User: A phenylalanine sits among the helical residues of this site on the plasmid maintenance system killer protein from Pasteurellaceae.

The target, possibly one domain of the protein: MIMHFACPDTKRFFNGERFVRFISCERLAIRKLQQLNAATSLEFLTKLPNNKLETTLYNHVSYYNLKINEQWSLLFLWDHNSPTDVKLVDMKEV

The starting minibinder: SRRRKRRLLREARRLYREIARKYGEEIRKTPDASILEYIGRELYHSPEATEAEIEFYIEELKKILKRAKELRAAQ

Computed backbone of the complex, before any changes:
């Protein structure tokens, strides 16, 4: 279960609010957020076909980076058995 | 491959229903509950799921079913 979102827009988006800037990635981003919310281990995320899980330096912290497409990623940290600090990020702006 | 995807989906849905109907109480108190809920959503509400993803879900469902049977046997 996602314990914390890094920003209110990502939380609202996950809960069903539509955002103009997220429209191009919306279907796949919601699927990946649902995967993240269900995961109890990083292994589940890495074993899922079509997932590309990497690490990315963001604000001087090494984040997990679950790629959505060439432009968008989910950045998050991992605490015990839960994803934390979850944010849907435009990687062109990073 | 449309035919293969439908066959895989039927198999996955059969496993899902067996787990949910027969072992729902055993699973509800375990970490498998969240995985089962996600897979169920995928099997019935995600037409964009690929054959490879559905194959992965079948393997996960088999593992969940095995654990559910072990839990019941331990009661």
């Amino acid at each position: 279960m996602i314990m914390h979102f890094a920003c209110p827009d990502t939380k609202r988006f996950f809960n069903g609010e539509r955002f103009v800037r997220f429209i191009s990635c919306e279907r796949l981003a919601i699927r990946k957020l649902q995967q993240l919310n269900a995961a109890t281990s990083l292994e589940f995320l890495t074993k899922l076909p079509n997932n590309k899980l990497e690490t990315t330096l963001y604000n001087h912290v090494s984040y997990y980076n679950l790629k959505i497409n060439e432009q968008w990623s989910l950045l998050f940290l991992w605490d015990h058995n839960s994803p934390t600090d979850v944010k849907l990020v435009d990687m062109k702006e990073v | 491959s449309r035919r293969r995807k439908r066959r895989l989906l039927r198999e996955a849905r059969r496993l899902y229903r067996e787990i949910a109907r027969k072992y729902g109480e055993e699973i509800r108190k375990t970490p498998d509950a969240s995985i089962l809920e996600y897979i169920g959503r995928e099997l019935y509400h995600s037409p964009e799921a690929t054959e490879a993803e559905i194959e992965f879900y079948i393997e996960e469902l088999k593992k969940i079913l095995k654990r559910a049977k072990e839990l019941r046997a331990a009661q």

How do they meet?

Expert: The structures and outcomes here are all computed predictions of the interface, with nothing measured. That phenylalanine, target F44, touches binder I35 and Y38 from helix 2 and F56 from helix 3. Binder E42 and E53 form salt bridges with target R31.

User: What happens with S to K at position 34 and F to I at position 56?

Expert: Predicted affinity falls sharply. Binder S34 hydrogen-bonds to the backbone of target A38, whereas lysine rests against target M1. Isoleucine keeps target L48 and P49 but loses F44 and K47. Either change could be responsible, and the starting design remains the parent, the best so far.

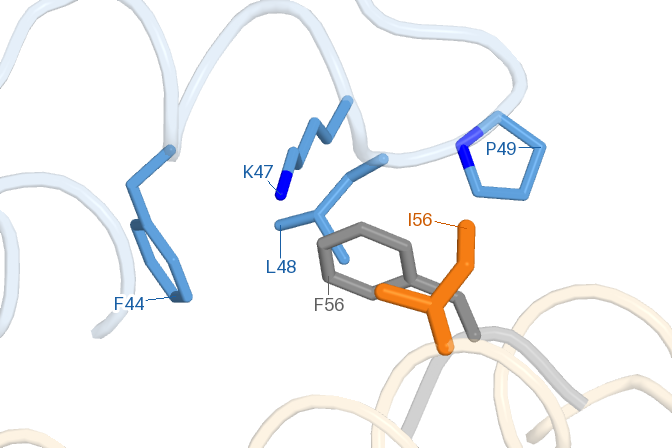
F to I at position 56 near target F44, K47, L48 and P49, with the old side chain gray, the new one orange and target residues blue. Only one of the repeated predictions is pictured each time, with dashes for its possible hydrogen bonds; the text follows the consensus of the predictions, so the two can differ.

User: And H to D at position 45 with E to N at position 53?

Expert: Predicted affinity holds level, so the parent stays. Binder H45 has only a glancing contact to lose. N53 replaces the salt bridge with hydrogen bonds to target R31 and the P49 backbone, which may compensate.

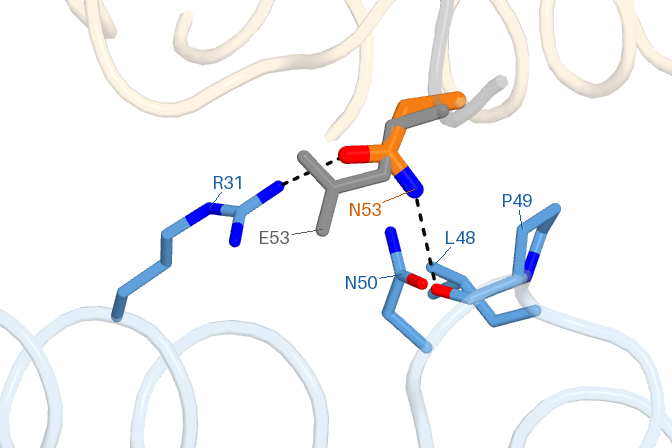
E to N at position 53, beside target R31 and P49.

User: In the loop, what about E to V at position 48 and A to G at position 49?

Expert: Modelled affinity falls a long way. Binder E48 loses its salt bridge to target R27 and its contact with R31, and neither new residue steadily touches the target. Glycine may also loosen the loop.

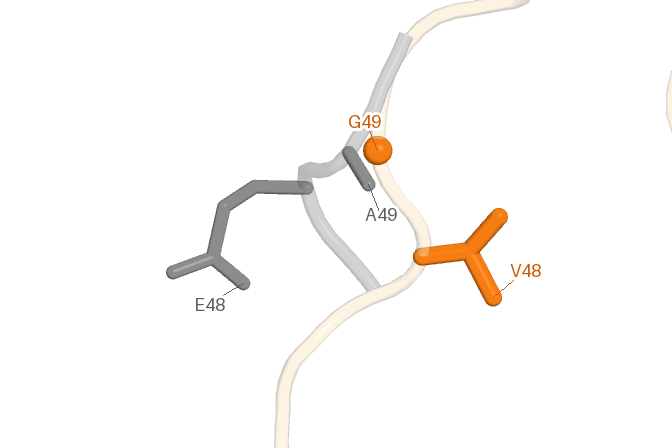
E to V at position 48 and A to G at position 49, with the old binder overlaid on the new pose.

User: I to L at position 35, together with F to V at position 56?

Expert: Expected affinity falls. Leucine keeps target F44 but loses A38, while valine keeps target K47 and L48 but loses F44 and P49. Both are hydrophobic, so shape and reach probably matter too.

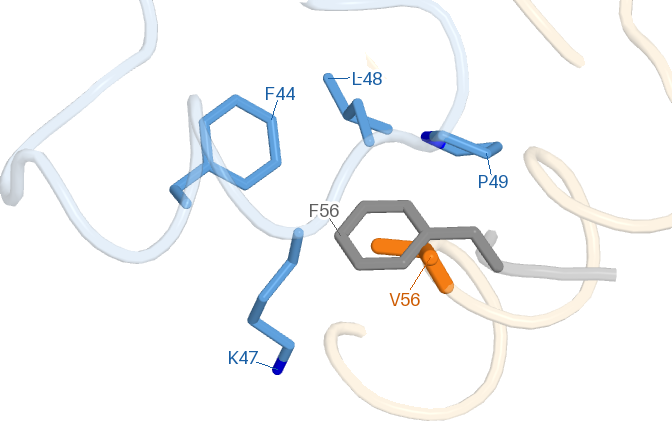
F to V at position 56, with target F44, K47, L48 and P49.

User: What does S to V at position 34 do alone?

Expert: Predicted affinity falls. Valine touches target M1 and A38 but has no hydroxyl to bond with the A38 backbone. Neighbouring binder I35 also loses its packing, which may add to the cost.

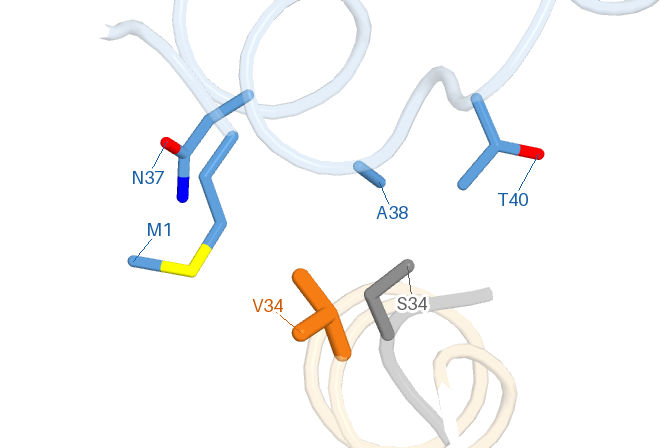
S to V at position 34, near target M1 and A38.

User: How does a design with F to E at position 56 fare?

Expert: Its computed affinity falls steeply. No reliable bound arrangement emerges, so the new contacts are unknown. A carboxylate is plausibly a poor substitute for a ring lying against target F44, L48 and P49.

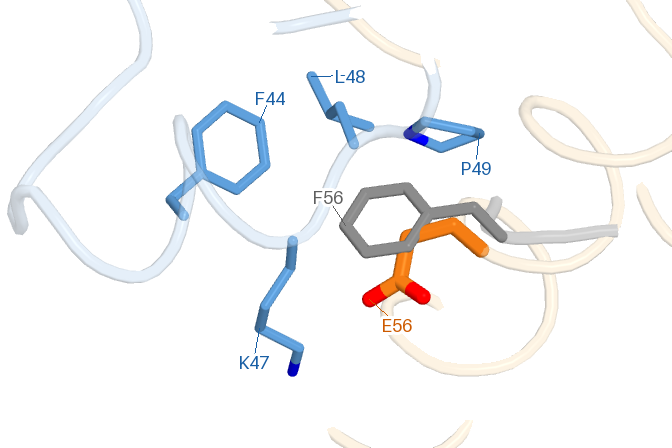
F to E at position 56, with target F44, K47, L48 and P49.

User: And F to Y at position 56?

Expert: Predicted affinity falls. Tyrosine retains target K47, L48 and P49 but loses F44, as isoleucine and valine do. The added hydroxyl may keep the ring from settling against that nonpolar neighbour.

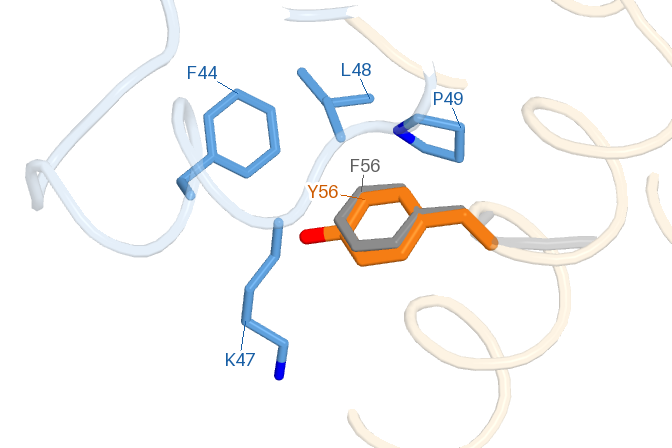
F to Y at position 56, with target F44, K47, L48 and P49.

User: What follows from E to H at position 42?

Expert: A large fall in modelled affinity. The salt bridge to target R31 disappears, and histidine only brushes R31 and Q34. A mostly neutral ring seems unable to replace the negative charge.

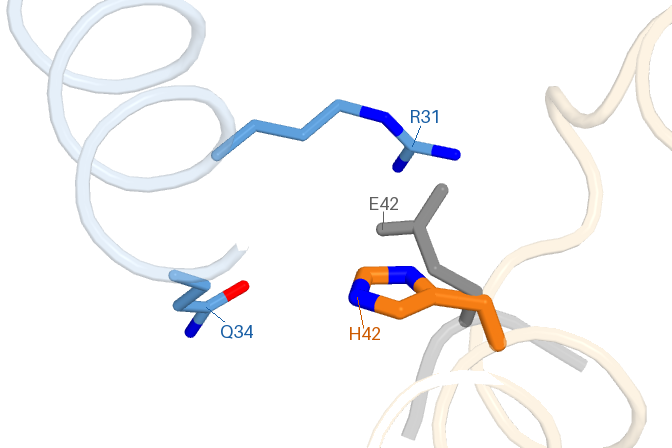
E to H at position 42, near target R31 and Q34.

User: What about E to F at position 42?

Expert: Predicted affinity again falls sharply, and the binder cannot be placed with confidence. Phenylalanine cannot form glutamate's salt bridge with target R31, which is a likely cause.

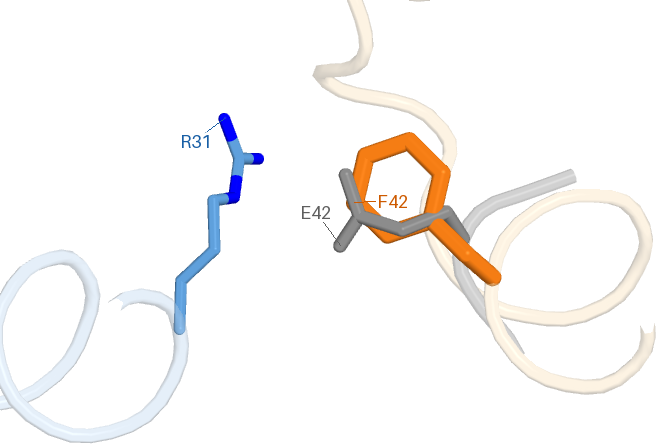
E to F at position 42, beside target R31.

User: S to N at position 46, plus A to E at position 52?

Expert: Expected affinity is about the same, and neither change is kept. Binder position 46 still grazes target R31, and position 52 still lies against target P49, so both do much the same job as before.

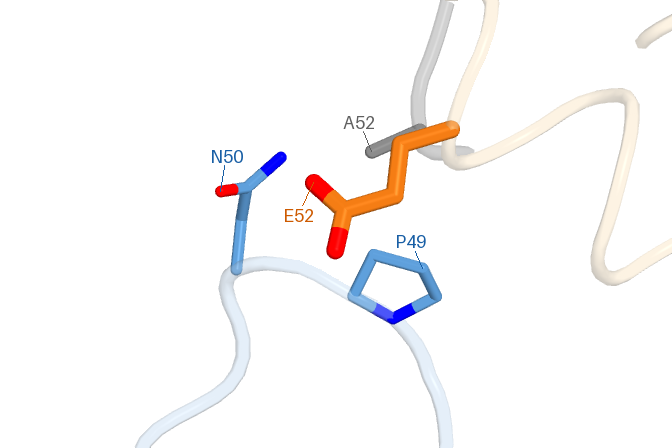
A to E at position 52, near target P49 and N50.

User: How about I to F at position 35 with Y to I at position 38?

Expert: Computed affinity falls heavily, with no dependable pose. In the parent, binder Y38 touches target Q34, Q35, A38 and F44 and hydrogen-bonds to Q35, while binder I35 meets target A38 and F44. The new shapes may fit poorly, but their effects cannot be separated.

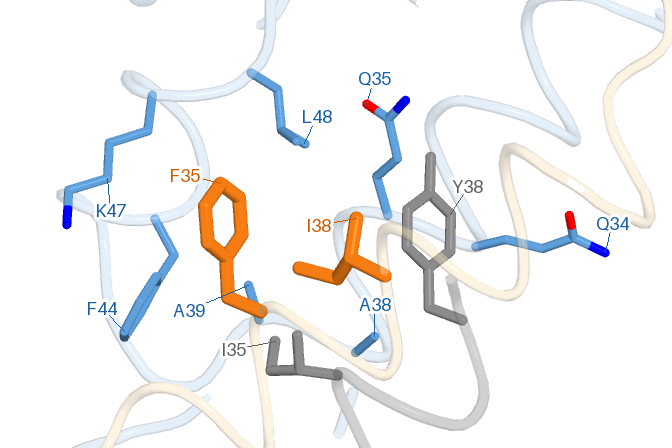
I to F at position 35 and Y to I at position 38, near target Q34, Q35, A38 and F44.

User: E to Q at position 42 and H to Q at position 45?

Expert: Predicted affinity falls far below the parent's. Binder Q42 only skims target R31 and Q34, and Q45 makes no lasting contact. The missing salt bridge fits the other results at position 42, though the second change may contribute.

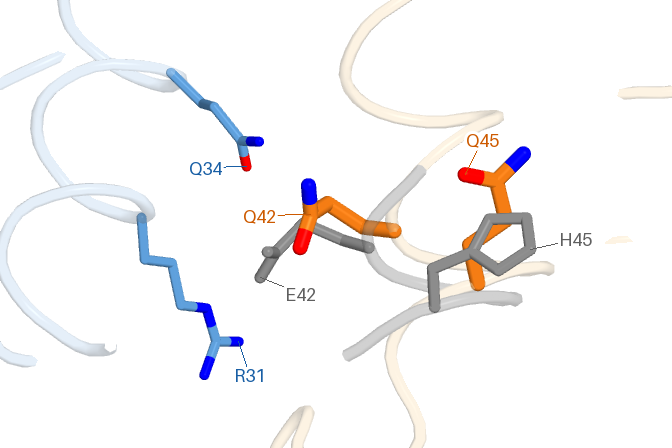
E to Q at position 42 and H to Q at position 45, with target R31 and Q34.

User: What about Y to A at position 38 and E to D at position 48?

Expert: Predicted affinity rises, and this design becomes the parent. The pose shifts: binder A38 sits against target T40 and F44, giving up tyrosine's contacts with target Q34 and Q35. Binder D48 trades the salt bridge with target R27 for side-chain and backbone hydrogen bonds to Q34. Binder S34 now bonds through its backbone to target T40, and binder R41 to the backbone of target A38. The smaller side chains may permit this new seating, but neither earns the credit alone.

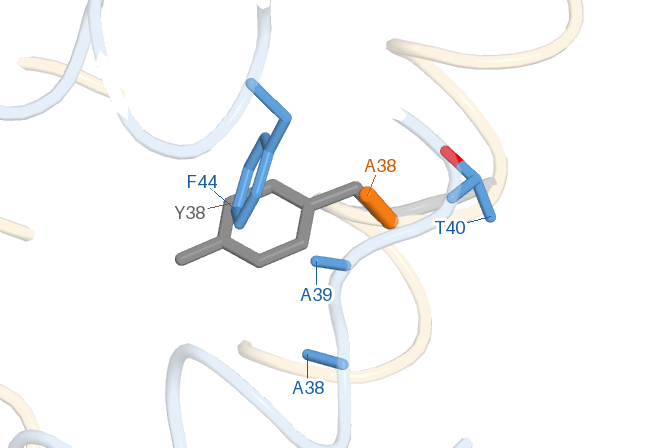
Y to A at position 38 near target T40 and F44, with the old binder overlaid on the new pose.

User: From that parent, what does S to N at position 46 do?

Expert: Modelled affinity falls sharply. Asparagine adds a hydrogen bond to the backbone of target Q34, but binder P47, E42 and I35 lose packing on target Q34, Q35 and F44, respectively. The same change is tolerated in the earlier pair, so size may matter more now that the loop lies against the target.

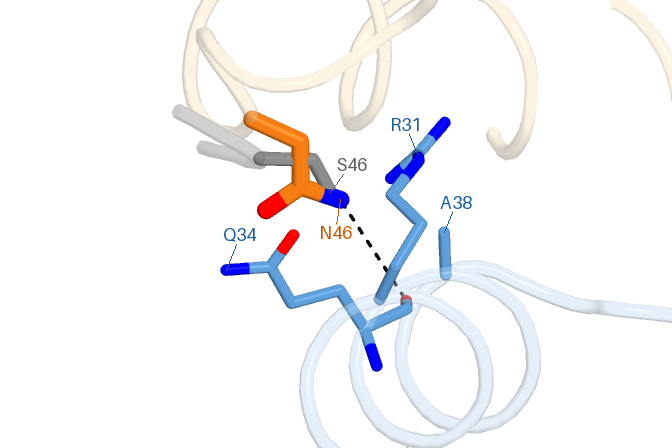
S to N at position 46, near target R31, Q34 and A38.

User: And D to E at position 48 with A to L at position 49?

Expert: There is a large fall in predicted affinity. Binder position 48 loses its hydrogen bonds to target Q34, and binder S46 and P47 also come away from it. Leucine merely grazes target R31. Glutamate keeps the charge, so its extra length may be the problem in this pose.

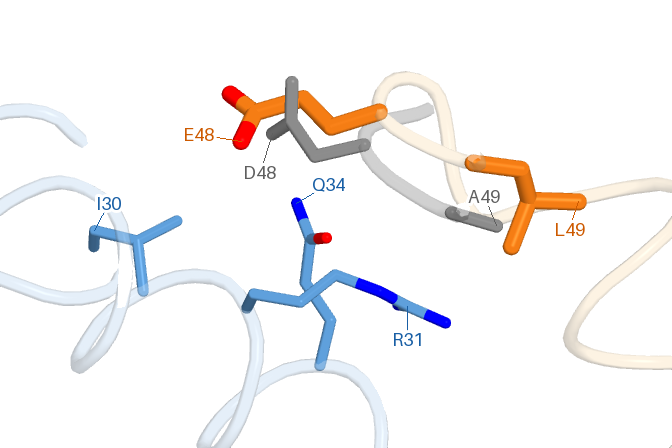
D to E at position 48 and A to L at position 49, with target I30, R31 and Q34.

User: What about E to Q at position 42 by itself?

Expert: Expected affinity falls steeply. Glutamine hydrogen-bonds to target R31 and the Q34 backbone, but the salt bridge is gone, as is binder D48's backbone bond to Q34. With size nearly unchanged, this points to the value of the charge.

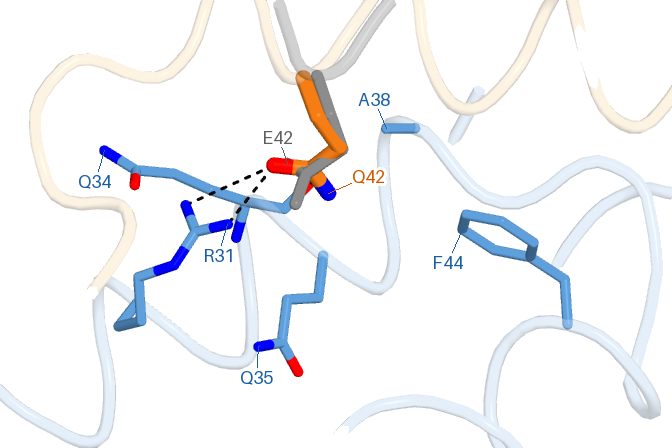
E to Q at position 42, near target R31, Q34 and A38.

User: I to V at position 35?

Expert: Predicted affinity rises, making this the new parent. Isoleucine lies against target F44, whereas valine only brushes target T40. Binder R41 gains contact with target M1, while binder E60 loses a salt bridge to target K47. These contacts do not clearly explain the gain.

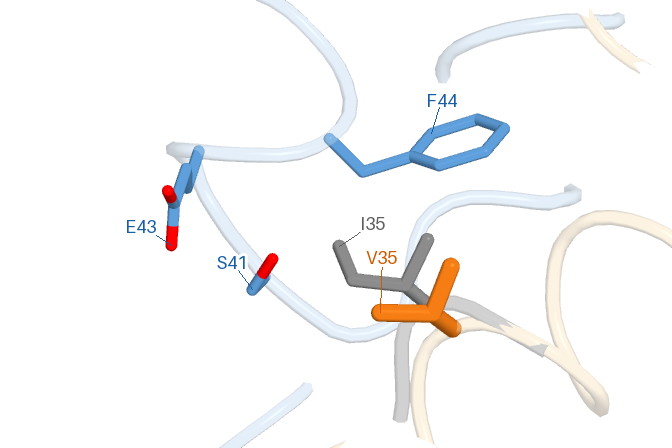
I to V at position 35, near target S41, E43 and F44.

User: How about A to L at position 49 and A to E at position 52?

Expert: Computed affinity is essentially unchanged, so the parent stays. Binder E52 packs against target P49 and hydrogen-bonds to N50, L49 stays peripheral, and binder R41 loses target M1. Tolerance of leucine here suggests that position 48 drives the loss in the earlier pair containing it.

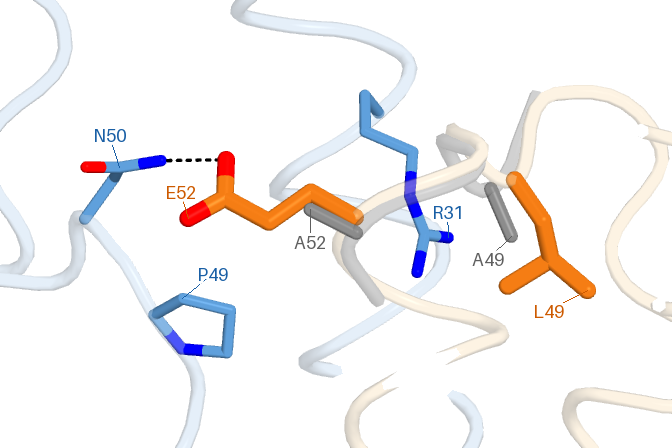
A to L at position 49 and A to E at position 52, with target R31, P49 and N50.

User: And E to W at position 53?

Expert: Predicted affinity falls sharply, and the pose becomes uncertain. In the parent, binder E53 pairs with target R31, hydrogen-bonds to Q35 and touches P49. Tryptophan is probably too bulky for this polar spot, where the small, neutral asparagine is tolerated in the starting pose.

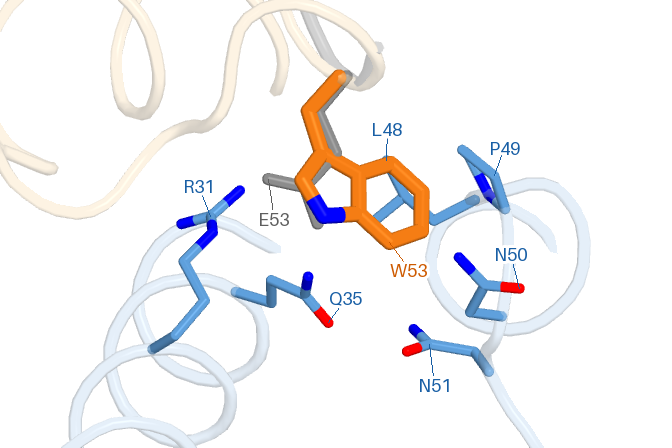
E to W at position 53, overlaid on the parent's pose, near target R31, Q35 and P49.

User: Which design is best overall?

Expert: The one carrying I to V at position 35, Y to A at position 38 and E to D at position 48. Its predicted affinity is far above the start's, and its interface is modelled with confidence.

Its sequence: SRRRKRRLLREARRLYREIARKYGEEIRKTPDASVLEAIGRELYHSPDATEAEIEFYIEELKKILKRAKELRAAQ

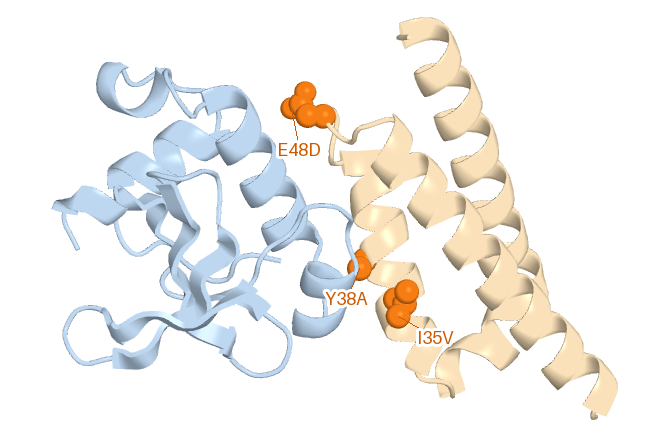
The final complex, with the target pale blue, the binder pale orange and side chains that differ from the start as orange spheres.

User: What does this target want from a binder?

Expert: The predictions favor glutamate at binder position 42 to pair with target R31, supported by a polar partner such as glutamate at position 53. On the patch formed by target F44, K47, L48 and P49, they favor binder F56, with Y57 packing alongside. In the shifted pose, short polar side chains, binder S46 and D48, suit target Q34. Small nonpolar ones are favored at binder positions 35 and 38, while binder S34 and R41 hydrogen-bond to target T40 and A38, respectively.

They argue against removing the charge at binder position 42, replacing the phenylalanine at 56, placing a bulky ring at 53, or lengthening the side chains at 46 and 48 once the loop rests on target Q34.